# Shaping a minibinder for a bS18 acetyltransferase

A tryptophan sits on a strand of the target's binding site, offering its broad indole ring to any side chain that can lie against it. Elsewhere in the site are an acidic helix and loops bearing tyrosines. The target is the [ribosomal protein bS18]-alanine N-acetyltransferase of Syntrophotalea.

Target sequence: MADFPSGSFTVRTMTADDLAKIVELEGRCHITPWSAQLFEEELSRAYSTIDILWQADRLVGYICFWQVCDELHILNVAVDRAFRRRGLGRVLVEHVLQHGRAGGCDRAFLEVRTGNRGAIALYDSLGFEVIGRRVKYYPDGEDALVMERKILHS

The starting binder is a helical miniprotein of 85 residues: MDELIIELISLSILISAISYLYDNGIYDKEEAEEAQEEAKNKLTELKAKVLQVEFNPDIAREIRIMILFLKQEIKNLEEKIKKEQ

All structures and binding effects described here come from computational prediction, not from measurement at the bench.

The binder meets the target with its second helix, its third helix and the loop between them. Each design adds mutations to the best binder so far, called the incumbent. Target residues are always identified as such, and all others are the binder's.

## Design 1: L51W/F69M/K71Y

Loop residue L51 rests on target V146. In the third helix, F69 lies against target Y47, while K71 touches target C69 and forms salt bridges with target D70 and E71.

The design ranks far lower than the start and is dropped. It has no reliable bound position to inspect. Removing a positive charge beside an acidic patch is a plausible cause, but any of the mutations could contribute.

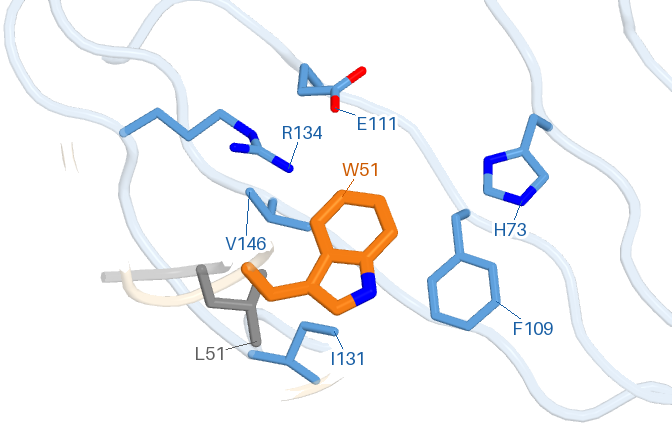
L51W near target F109, I131 and V146, with the old side chain in gray, the new one in orange and target residues in blue. In every panel, a dashed line is a polar contact in that particular model; the text goes by what most predictions agree on, which may be fewer bonds.

## Design 2: K47R

K47, in the second helix, makes a salt bridge with target E71. Arginine keeps the positive charge but changes its shape.

This mutation is predicted to boost binding, and the design becomes the incumbent. R47 pairs with the same glutamate, so the contacts alone do not explain the gain. Its flat guanidinium group may offer the carboxylate better hydrogen-bond geometry.

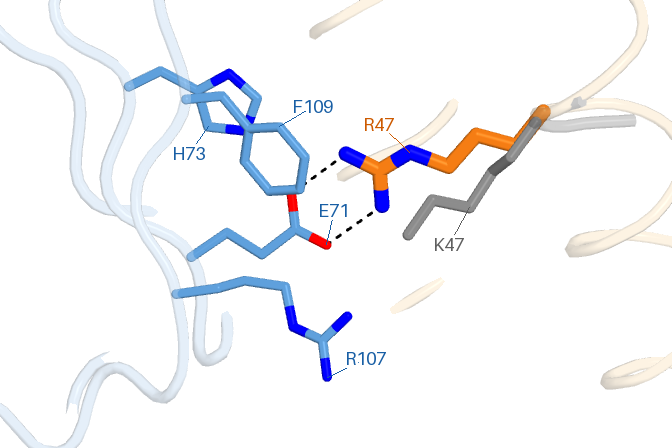
K47R beside target E71, H73, R107 and F109.

## Design 3: V53L/Q72D

V53 in the loop only grazes target R134. Q72 in the third helix leans on target C69 and hydrogen-bonds to its backbone.

The pair is predicted to be harmful and is discarded. L53 remains peripheral, while D72 touches target C69 without the hydrogen bond. That loss may be the reason, since aspartate is shorter than glutamine and lacks its amide donor.

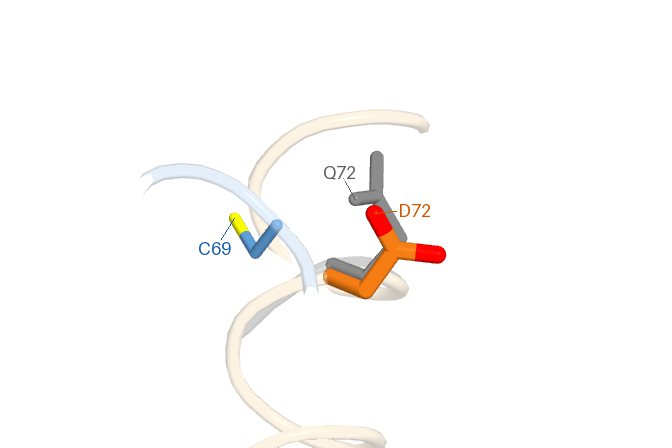
Q72D next to target C69.

## Design 4: F55A/P57V/K71E

Loop residue F55 brushes target R134 and Y137, and P57, early in the third helix, sits on that same tyrosine. K71 pairs with target D70 and E71.

Together the mutations are predicted to diminish binding sharply, so the incumbent stays. No dependable complex emerges. Placing glutamate beside acidic residues probably causes repulsion, although this design does not isolate that effect.

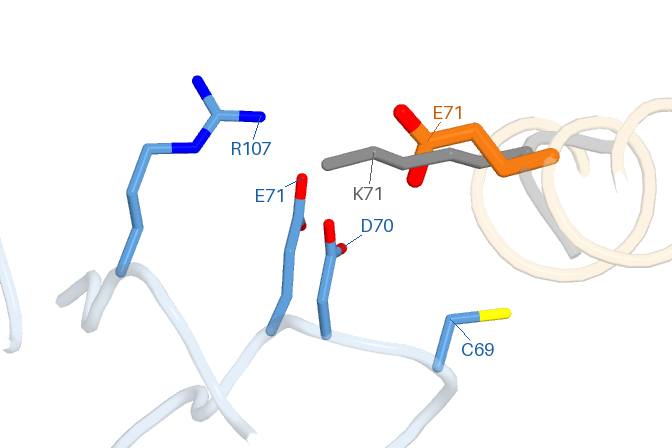
K71E among target C69, D70, E71 and R107.

## Design 5: E54K/F55W

Both mutations fall in the loop, where E54 lies against target V135 and F55 lightly contacts target R134 and Y137.

This design ranks far lower and is set aside. Its placement on the target is uncertain, leaving no contacts to interpret. Lysine may be unwelcome near the basic target residues R134 and K136, or tryptophan may be too bulky here.

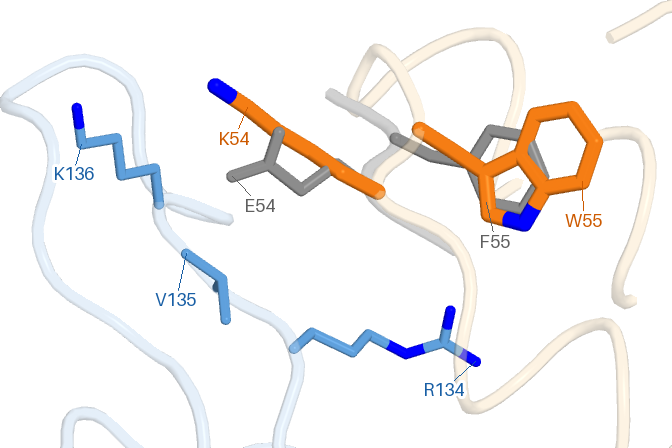
E54K/F55W alongside target R134, V135 and K136.

## Design 6: I65V/F69H

These positions are a turn apart on the third helix. I65 covers target Y47 and W66, and F69 covers target Y47 and V68.

The combination is predicted to be very harmful and is not kept. V65 reaches only target W66, and H69 makes no lasting contact. A smaller side chain and a more polar ring together appear to uncover the hydrophobic surface around target Y47.

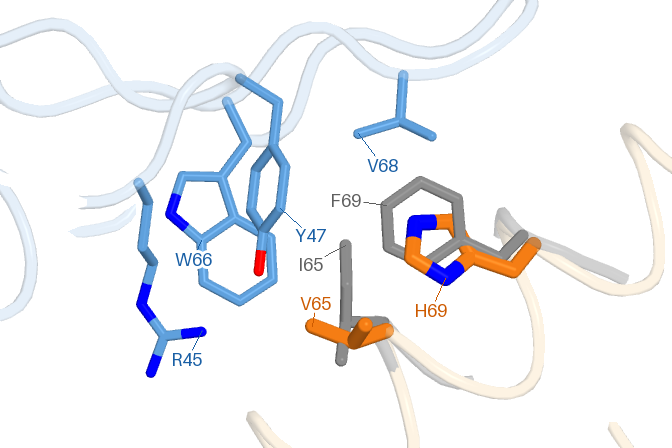
I65V/F69H facing target Y47, W66 and V68.

## Design 7: Q52N/P57F

Q52 in the loop has no consistent partner on the target. P57 contacts target Y137.

The design ranks higher, and both mutations carry forward. F57 spreads across target W34, L38 and Y137 and forms a backbone hydrogen bond with that tyrosine. Nearby, R61 gains salt bridges to target E41 and E42, although it also approaches the positive target R45.

Since N52 remains unengaged, P57F is the likelier contributor. Phenylalanine supplies a larger nonpolar surface, along with the backbone NH that proline lacks.

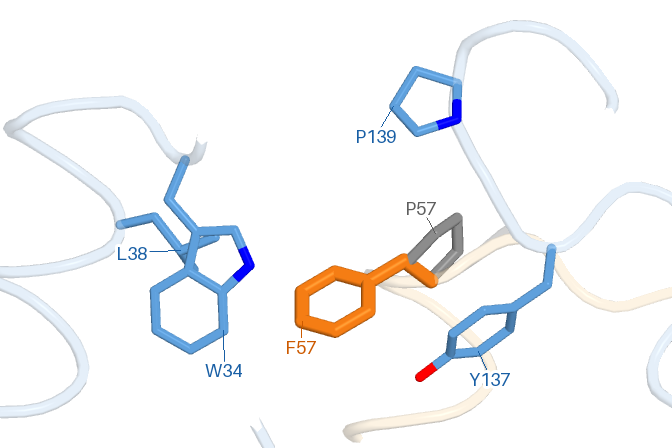
P57F with target W34, L38, Y137 and P139.

## Design 8: E54D/R64V

E54 now touches target V135 and K136. R64, midway along the third helix, lies on target W66 and H73 and pairs with target E111, but sits near the like charge of target R134.

These mutations are predicted to be harmless but bring no gain, so the incumbent holds. D54 retains target V135, while V64 only skims target W66, H73 and R134. Relief from repulsion may offset the lost salt bridge and packing.

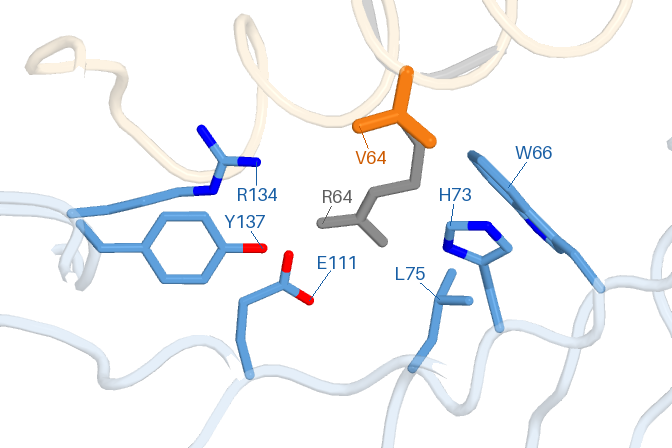
R64V near target W66, H73, E111 and R134.

## Design 9: R61I/R64Y/I65E

All three residues touch target W66. In addition, R61 pairs with target E41 and E42, R64 pairs with target E111, and I65 contacts target Y47.

A large drop in binding is predicted, and the design is rejected. The binder finds no well-defined position. Removing salt bridges while pressing a carboxylate against aromatic rings could account for this, though the individual costs cannot be separated.

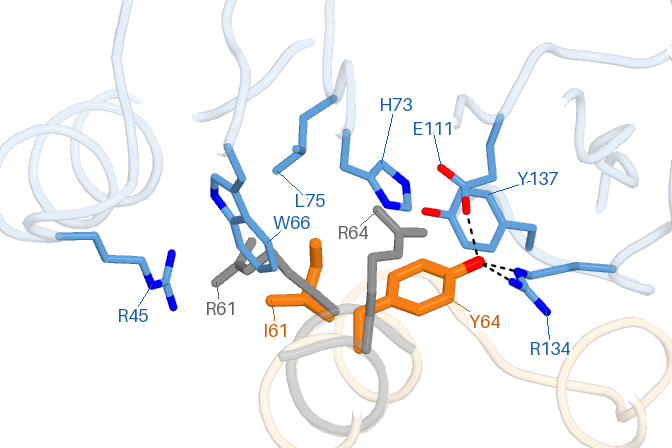
R61I/R64Y amid target R45, W66, H73, E111 and R134.

## Design 10: E31L/F55M/R64M

E31, in the second helix, has no stable target contact. F55 grazes target V135, K136 and Y137. R64 still lies on target W66 and H73, attracted by target E111 and close to target R134.

The trio is predicted to boost binding greatly and gives the new incumbent. M55 and V53 now form backbone-to-backbone hydrogen bonds with target V135, as N52 does with target R133. M64 touches the target only lightly, and L31 remains unengaged.

Flexible methionine at 55 may let the loop settle along the target's backbone, and a neutral residue at 64 may ease repulsion from target R134. No single mutation can be given the credit.

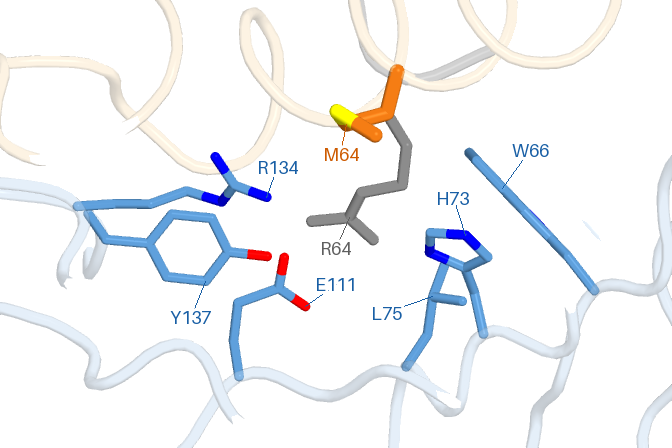
R64M surrounded by target W66, H73, E111 and R134.

## Design 11: R47F/E62L/L68I

R47 pairs with target E71. On the third helix, E62 pairs with target R45, and L68 nestles among target V68, E71 and H73.

The result ranks far lower, leaving the incumbent in place. F47 lies on target F109, L62 disengages, and I68 contacts target V68, C69 and H73. The backbone bond to target R133 passes from N52 to L51, and K71 loses target C69 and D70. The new nonpolar contacts probably cannot repay the lost salt bridges.

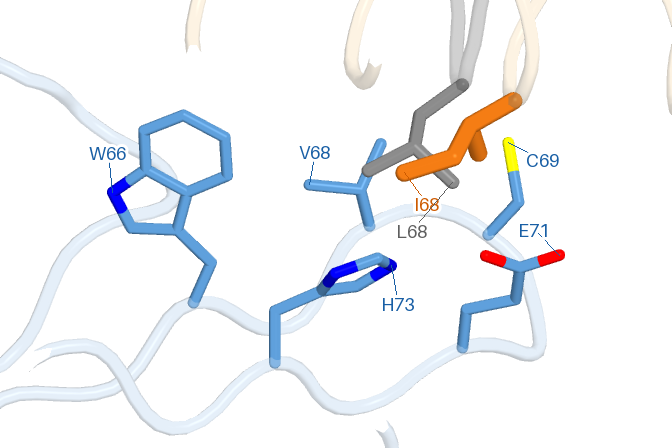
L68I against target V68, C69, E71 and H73.

## Design 12: I65V

I65, which rests on target Y47 and W66, is shortened by a methyl group, this time with no accompanying mutation.

The change is predicted to be harmless, though it is not adopted. V65 still reaches both rings. This suggests that the loss in design 6 came from F69H or from the pairing, with the caveat that the incumbent has changed since then.

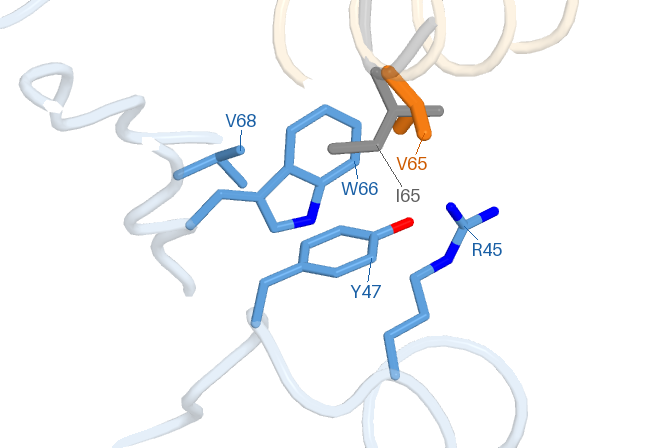
I65V beside target R45, Y47, W66 and V68.

## Design 13: V53I/E54L/Q72N

The backbone of V53 bonds to target V135, and E54 lies along target V135 and K136. Q72 hydrogen-bonds to the backbone of target C69.

This set is predicted to be strongly harmful and is dropped. Without a trustworthy bound structure, the cause stays open. The loop mutations might disturb backbone pairing, or asparagine might fall short of target C69.

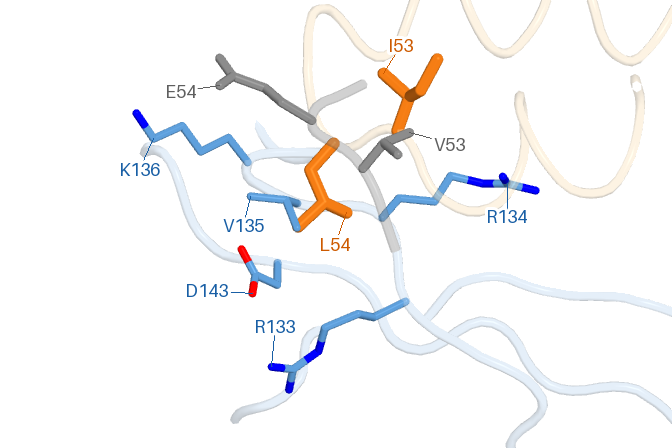
V53I/E54L, overlaid on the incumbent's pose, near target R133, R134, V135 and K136.

## Design 14: F57I/R61L/M64E

F57 spans target W34, L38 and Y137. R61 bridges to target E41 and E42 while lying on target W66 and L75. M64 skims target W66, H73 and R134.

The design ranks lower and is not retained. I57 keeps only target Y137, L61 keeps only target W66, and E62 loses its salt bridge to target R45. E64 touches target H73 and pairs with target R134, but approaches the acidic target E71. The new ion pair seems too little to replace what is lost.

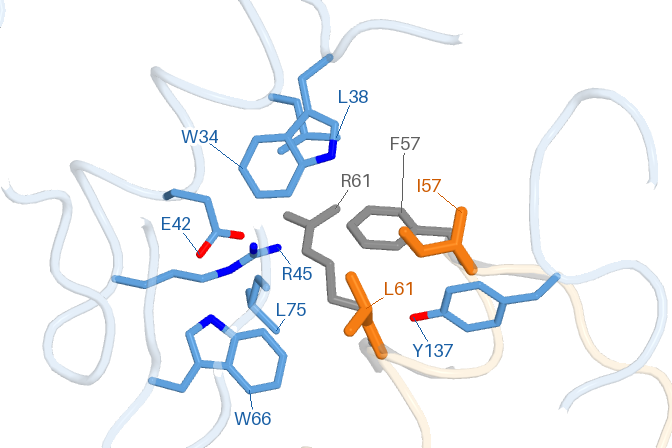
F57I/R61L with target W34, L38, E42, W66 and Y137.

## Design 15: N52E/N56M/L68A

In the loop, N52 hydrogen-bonds to the backbone of target R133, and N56 brushes target K136 and Y137. L68 sits against target V68, E71 and H73.

The mutations are predicted to diminish binding severely, and the incumbent stands. No convincing binding mode appears. Alanine could leave a gap where leucine was, and replacing the asparagines could alter the loop's shape.

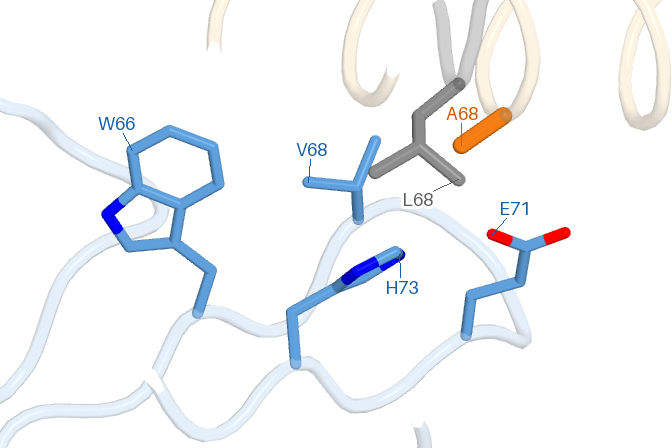
L68A opposite target W66, V68, E71 and H73.

## Design 16: L51F

L51, at the beginning of the loop, contacts the nonpolar target residues I131 and V146.

With phenylalanine there, the design ranks about level with the incumbent, so leucine stays. F51 keeps both partners and adds target G132. The site appears to have room for a ring, but the extra contact brings no clear predicted benefit.

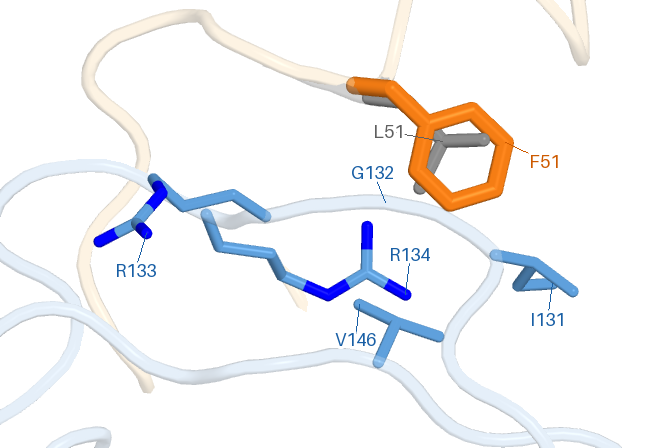
L51F near target I131, G132 and V146.

## Design 17: V53T/E54L/L68H

V53 and E54 run alongside target V135, with E54 also touching target K136. L68 meets target V68, E71 and H73.

This variant ranks far lower and is discarded. Its docking is too uncertain to reveal why. A polar ring may fit poorly in leucine's place. E54L also appears in design 13, which makes it suspect, but it is never tested alone.

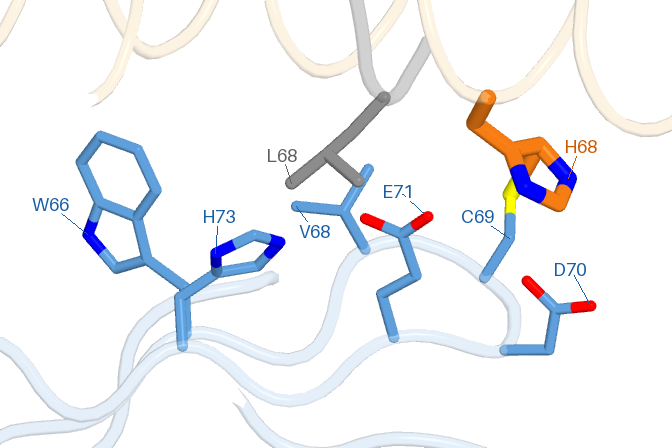
L68H among target W66, V68, E71 and H73.

## Design 18: V50P/F57L/K75I

V50 ends the second helix, its backbone hydrogen-bonded to target R134. F57 covers target W34, L38 and Y137, and K75, farther along the third helix, grazes target C69 and D70.

The combination is predicted to be very harmful and is not kept. P50 loses the hydrogen bond, L57 holds only target Y137, and R61 parts from target E41, although I75 settles on target C69. Proline may distort the end of the helix, and leucine, like isoleucine earlier, seems unable to match phenylalanine's reach.

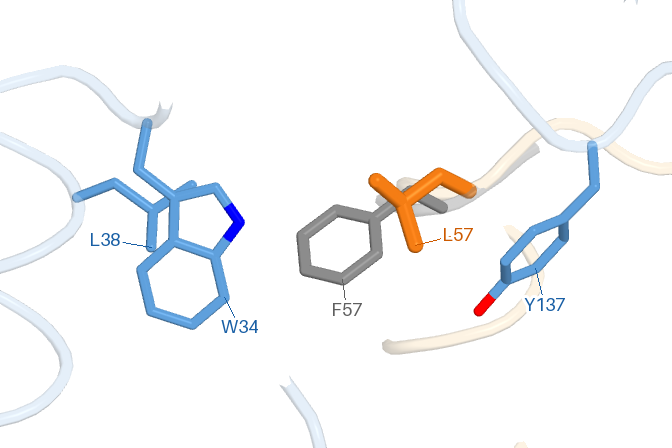
F57L beside target W34, L38 and Y137.

## The final design

Design 10 is the best overall and ranks far higher than the start. It carries E31L/K47R/Q52N/F55M/P57F/R64M.

Final sequence: MDELIIELISLSILISAISYLYDNGIYDKELAEEAQEEAKNKLTELRAKVLNVEMNFDIAREIMIMILFLKQEIKNLEEKIKKEQ

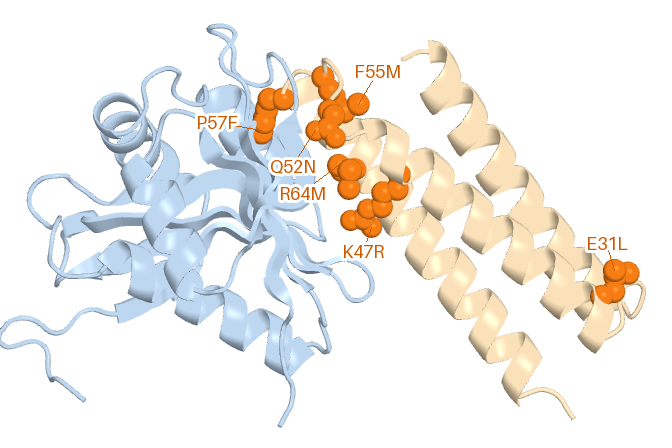
The whole final complex, with the target in pale blue, the binder in pale orange and side chains that differ from the start as orange spheres.

## What this target wants from a binder

The predictions favor a nonpolar stripe along the third helix. Phenylalanine at 57 spans target W34, L38 and Y137, and isoleucine or valine at 65 covers target Y47 and W66. L68 and F69 continue the stripe over target V68.

Around it, they favor complementary polar groups: arginine at 47 for target E71, R61 for target E41 and E42, E62 for target R45, K71 for target D70 and E71, and Q72 for the backbone of target C69. Position 64 faces mixed charges and appears not to need a salt bridge, since neutral methionine serves in the best design.

In the loop, the favored arrangement pairs the backbones of N52, V53 and M55 with target R133 and V135, with either leucine or phenylalanine at 51.

Designs rank lower when they put polar residues in the stripe, strip away the flanking salt bridges, shorten Q72, place proline at 50, or replace the acid at 54 with lysine or leucine. These warnings all come from combined mutations, so each is less certain than the single-mutation results at 47, 51 and 65.